Minibinder variants against a DtxR family repressor

The target is an iron (metal) dependent repressor of the DtxR family, from Bacillota. Its binding site is mostly helical and mixes nonpolar side chains with charged ones.

Target sequence: MLLGESLEDYLETIMVLSEKGDKVRSIDVAKMMGVSKPSVNKAVNNLKDRGLITQEVYGGITLTESGRKMGAMIFHRHTTITRFLIEVLGVSDDVAEKDACRIEHIISAETFTNIEKMIEEKSSES

Starting 75-residue minibinder: MVEELLRELRRELDALPEGSEYLLREIKLEYVRVKLTTAAAAGASPESQETHLRMIRGYARRMREKIREYRALQQ

The two are predicted to dock like this:
Amino acid sequence: MLLGESLEDYLETIMVLSEKGDKVRSIDVAKMMGVSKPSVNKAVNNLKDRGLITQEVYGGITLTESGRKMGAMIFHRHTTITRFLIEVLGVSDDVAEKDACRIEHIISAETFTNIEKMIEEKSSES
Amino acid sequence: MVEELLRELRRELDALPEGSEYLLREIKLEYVRVKLTTAAAAGASPESQETHLRMIRGYARRMREKIREYRALQQ
Repeated sequence: MLLGESLEDYLETIMVLSEKGDKVRSIDVAKMMGVSKPSVNKAVNNLKDRGLITQEVYGGITLTESGRKMGAMIFHRHTTITRFLIEVLGVSDDVAEKDACRIEHIISAETFTNIEKMIEEKSSES
Repeated sequence: MVEELLRELRRELDALPEGSEYLLREIKLEYVRVKLTTAAAAGASPESQETHLRMIRGYARRMREKIREYRALQQ
């Protein structure tokens, strides 16, 4: 797990809201996640302390380069686990997607690394 | 082809009326997953290309299913 599950959800939401290049407000995050404004403020401060976002004087939230990279890594974990379930285990596409969502936040880095190795070994044997 | 799919999905997303924030979040998440998987496919090995395309199509299908649900609730 790269961040806590909650922080990863917040980072994903900020990525979603900033997709058009718009600055993201804490109120927009709260609305989209269905959580209280104090909860959003705590998560935003944590992400700022980690250097993953910046917040302007007027409250606009922007992803840093590190924030964009961390988001990409979280997404990479999701897609890698999905590929493993499909390509290695033969799980159907829809089931693999649902199971990947359940798995991605709870497995250790060691487990994920071994999943990556199996995908690479399977692809090389073709 | 995938670029055309992304343009179509963007138009569908931009056309949505105000409504359930929860459902809108779910729709936007699927759209972001299409975008990011498309970018990942561009760097993917030939061996994994078909899987990436299957995932892209799956995300797009689920996005459109959620859009239909969203619009039905607005009536």

All structures and outcomes here come from computation, and none has been measured. Each step makes one swap in the binder and is compared with the baseline, the best design up to that point.

1. K35Y, in helix 2, is predicted to be worse than the baseline. Lys35 forms a salt bridge with target Glu19, and the tyrosine variant cannot be placed reliably. Losing the positive charge opposite that carboxylate is the likely cost, and lysine stays.

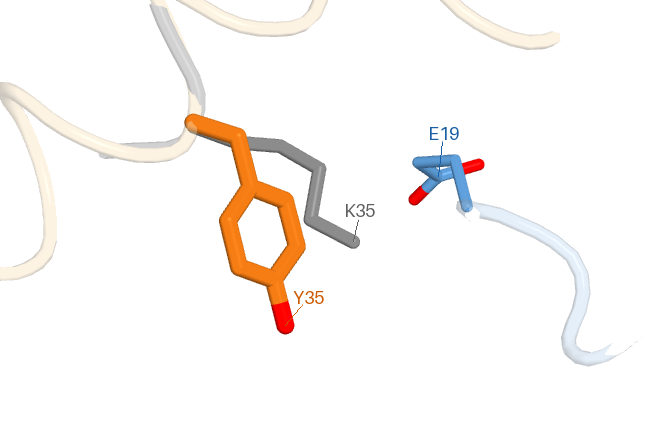
K35Y laid onto the earlier pose near target Glu19, with the old side chain gray, the new one orange and target residues blue. Only one of the repeated predictions is pictured each time, with dashes for its possible hydrogen bonds; the text counts only contacts that most of the models share.

2. The model says Y59F, in helix 3, weakens the interface. Tyr59 hydrogen-bonds to target His78 and Glu97 and rests against the latter. The variant's pose is uncertain, but phenylalanine lacks only the hydroxyl, which suggests that this group's bonds matter. Tyrosine stays.

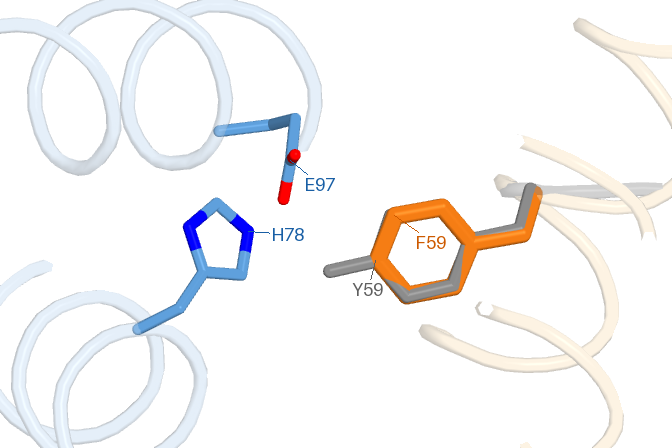
Y59F laid onto the earlier pose, with target His78 and Glu97.

3. With L24Y, in helix 2, the predicted interaction gains strength over the baseline. Leu24 has no steady partner, while tyrosine grazes target Met32. Binder Ser20 also meets target Lys31, and binder Lys28 hydrogen-bonds to the backbone of target Val16, so the benefit may be indirect. The swap is carried forward.

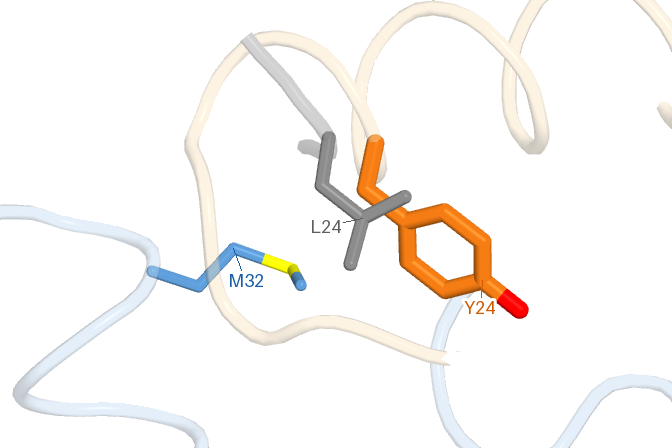
L24Y beside target Met32.

4. The S20D variant seems, in prediction, to bind less strongly than the baseline. Ser20 sits in a loop against target Lys31. Aspartate might be expected to pair with that lysine, but no dependable pose emerges, leaving the loss unexplained. Serine stays.

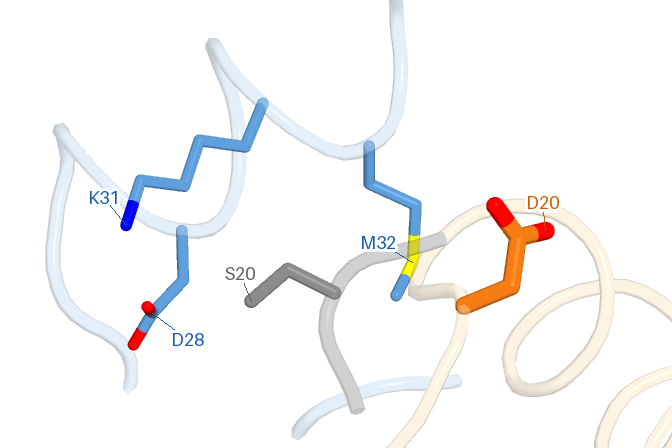
S20D laid onto the earlier pose, with target Asp28, Lys31 and Met32.

5. R33T, in helix 2, is computed to be far worse than the baseline. Arg33 lies along target Phe75 and His78 and forms a salt bridge with Glu97. The variant has no trustworthy pose; short, neutral threonine probably supplies neither the reach nor the charge. Arginine stays.

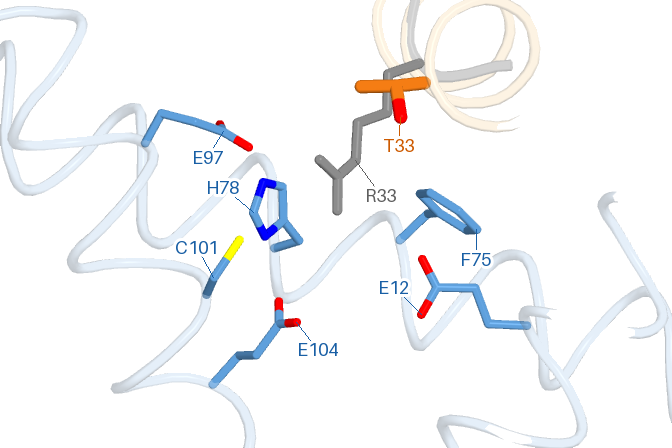
R33T with target residues including Phe75, His78 and Glu97.

6. According to the model, L36Y in helix 2 strengthens the interface. Leu36 touches only target Phe75, whereas tyrosine also reaches target Met15 and Ala72. The ring plausibly covers this nonpolar patch more fully. Other contacts shift, including a lost salt bridge from binder Arg25 to target Glu12. The swap joins the baseline.

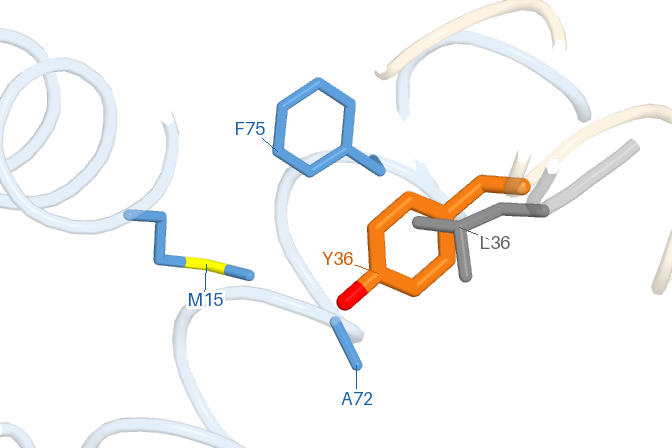
L36Y with target Met15, Ala72 and Phe75.

7. With K28A, in helix 2, the modelled interaction keeps about the strength of the baseline. Lysine and alanine both rest on target Val16, so the long side chain appears to add little in this design. Gains and losses elsewhere may cancel. The baseline retains Lys28.

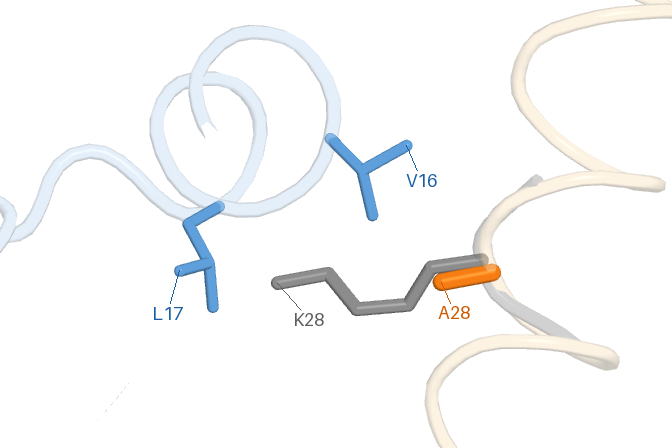
K28A with target Val16 and Leu17.

8. The M55N variant, altered in helix 3, is expected to bind less strongly than the baseline. Met55 lies against target Thr79 and Thr82, and shorter, polar asparagine keeps only Thr79. The pose shifts, and binder Lys35 loses its salt bridge to target Glu19. Methionine probably helps seat the helix, and it stays.

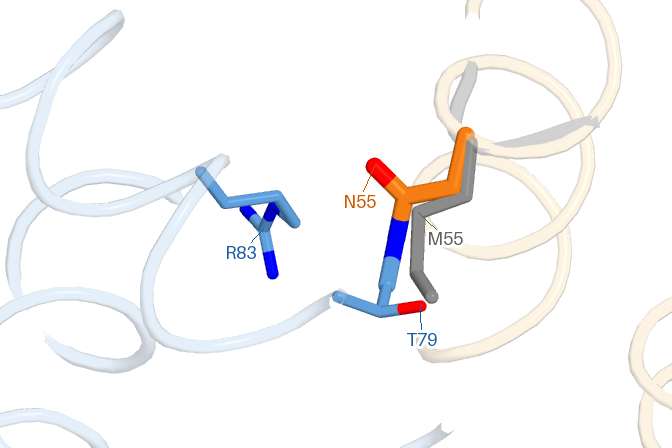
M55N with target Thr79 and Arg83, the old binder laid onto the new pose.

9. D14R, in helix 1, ranks below the baseline in prediction. Asp14 brushes target Lys20, while arginine finds no steady partner, and binder Arg10 loses its contact with that lysine. Extra positive charge near target Lys20 may be unfavorable. Aspartate stays.

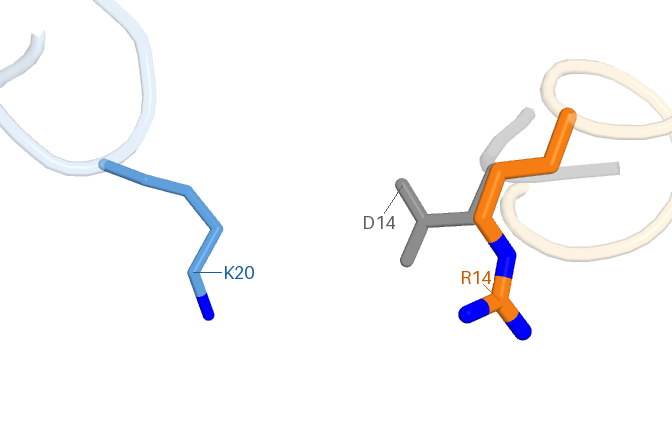
D14R near target Lys20.

10. The model says T51D, in helix 3, greatly weakens the interface. Thr51 nestles against target Arg83, Ile86 and Glu87, hydrogen-bonding to the glutamate. The variant cannot be positioned with confidence. A carboxylate would likely repel target Glu87 and sit poorly against the isoleucine. Threonine stays.

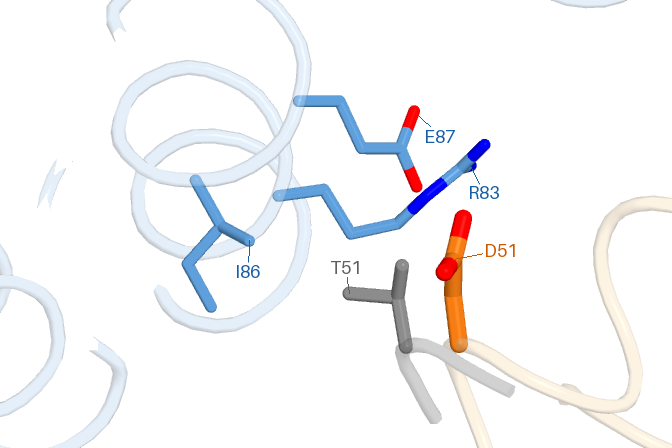
T51D with target Arg83, Ile86 and Glu87.

11. With R25F, in helix 2, the computed interaction becomes stronger than the baseline's. Arg25 touches only target Met32, while phenylalanine spreads across target Thr13, Val16, Leu17 and Met32. A hydrophobic ring appears to suit this largely nonpolar surface better than a flexible, charged chain. The swap is kept.

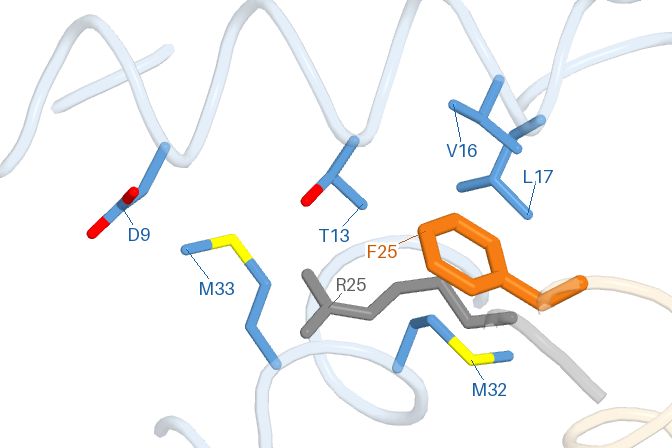
R25F with target residues including Thr13, Val16, Leu17 and Met32.

12. The T37N variant, altered in helix 2, seems in the model to bind about as strongly as the baseline. Both side chains merely skim target Thr79, suggesting a peripheral position. Binder Tyr36 loses contact with target Met15 at no evident cost. Threonine stays.

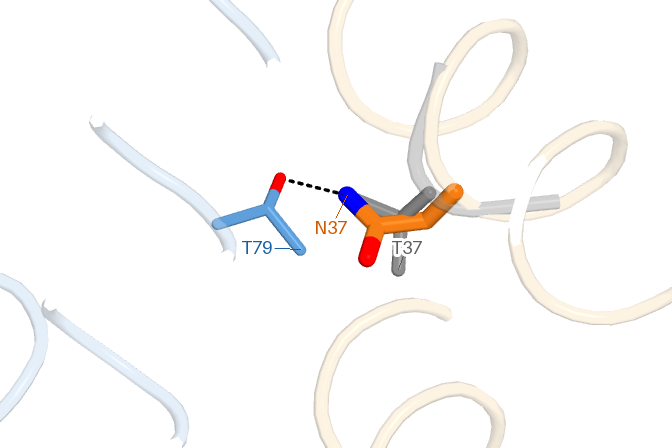
T37N near target Thr79.

13. F25T is predicted to be far worse than the baseline. Threonine at this helix 2 position still meets target Leu17 and Met32 but gives up Thr13 and Val16. The smaller, more polar side chain probably leaves much of the patch uncovered. Phenylalanine stays.

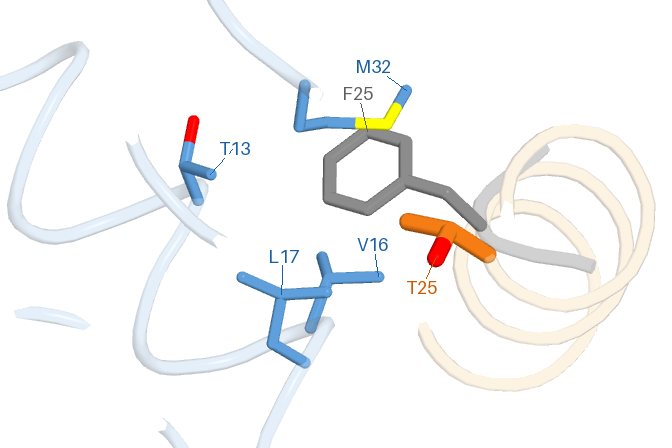
F25T with target Thr13, Val16, Leu17 and Met32.

14. In the model, Y24L leaves the strength of the interface about intact. Tyr24 now hydrogen-bonds to target Lys20, and the restored leucine makes no lasting contact. The advantage from step 3 may depend on the surrounding sequence, though the contacts do not show why. Tyrosine remains in the baseline.

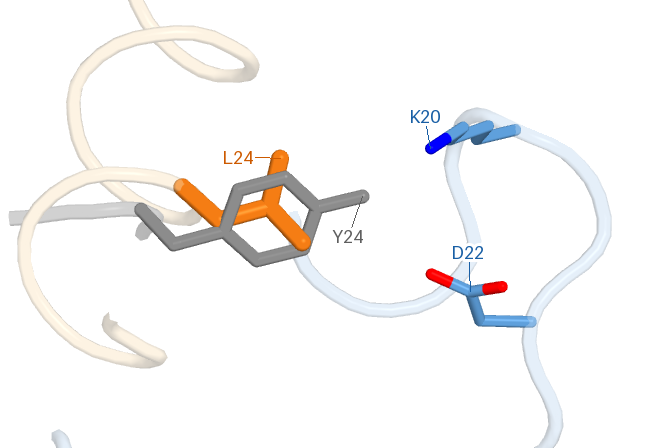
Y24L with target Lys20 and Asp22.

15. With H52Y, in helix 3, the predicted interaction gains strength over the baseline. His52 leans on target Arg83, and tyrosine preserves that contact while adding a hydrogen bond to it. The longer reach of its hydroxyl plausibly explains the gain. The swap is carried forward.

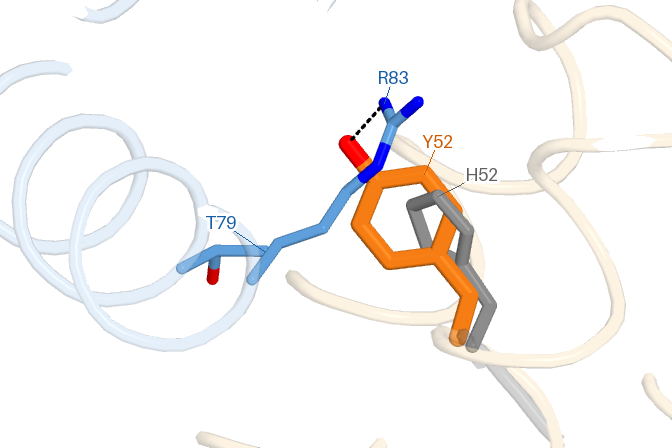
H52Y with target Thr79 and Arg83.

16. The R54P variant appears, by computation, to bind less strongly than the baseline. Arg54 in helix 3 forms a salt bridge with target Asp93, which proline scarcely reaches. Proline may also strain the helix, and several polar contacts rearrange elsewhere, so charge need not be the whole cause. Arginine stays.

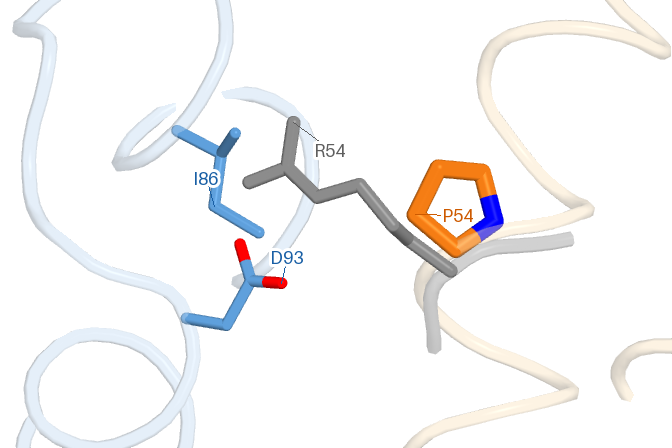
R54P with target Ile86 and Asp93.

17. The model says K28L greatly weakens the interface. In this baseline, Lys28 lies against target Val16, Leu17 and Glu19, hydrogen-bonds to the Leu17 backbone and forms a salt bridge with target Asp22. Leucine holds no steady contact, and binder Tyr24 loses its bond to target Lys20. Lys28 lacks those polar partners in step 7, which may explain why alanine is tolerated there, although leucine's branched shape could also fit poorly. Lysine stays.

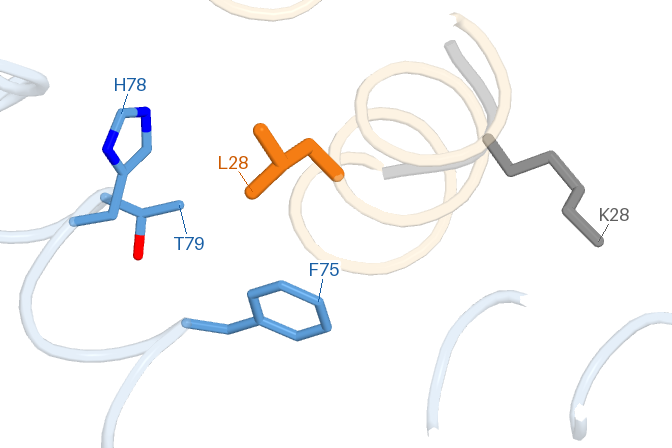
K28L with target Phe75, His78 and Thr79, the old binder laid onto the new pose.

The best design is the baseline from step 15, carrying L24Y, R25F, L36Y and H52Y. It is predicted to bind far better than the start, with a confidently modelled interface.

Final sequence: MVEELLRELRRELDALPEGSEYLYFEIKLEYVRVKYTTAAAAGASPESQETYLRMIRGYARRMREKIREYRALQQ

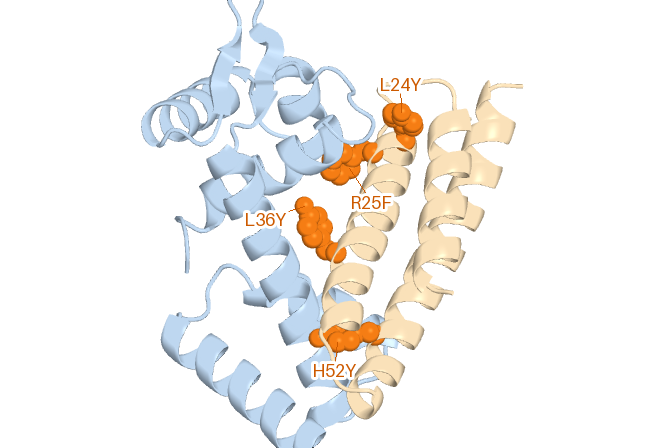
The final complex, with the target pale blue, the binder pale orange and side chains that differ from the start as orange spheres.

The predictions favor aromatic rings where binder helix 2 meets nonpolar surface: Phe25 over target Val16, Leu17 and Met32, and Tyr36 over target Met15, Ala72 and Phe75. On helix 3 they favor methionine at 55 for packing, and hydroxyl-bearing Thr51, Tyr52 and Tyr59 opposite target Glu87, Arg83 and Glu97, respectively. They also favor long, positive side chains facing the target's acids: Arg33 for Glu97, Lys35 for Glu19, Arg54 for Asp93 and, in the final design, Lys28 for Asp22.

Binder position 37 tolerates asparagine, and position 24 tolerates leucine once Phe25 and Tyr36 are present. The predictions argue against aspartate at 20 or 51, arginine at 14, small polar residues at 25, 33 or 55, proline at 54, and swaps that remove the salt bridges or the Tyr59 hydroxyl.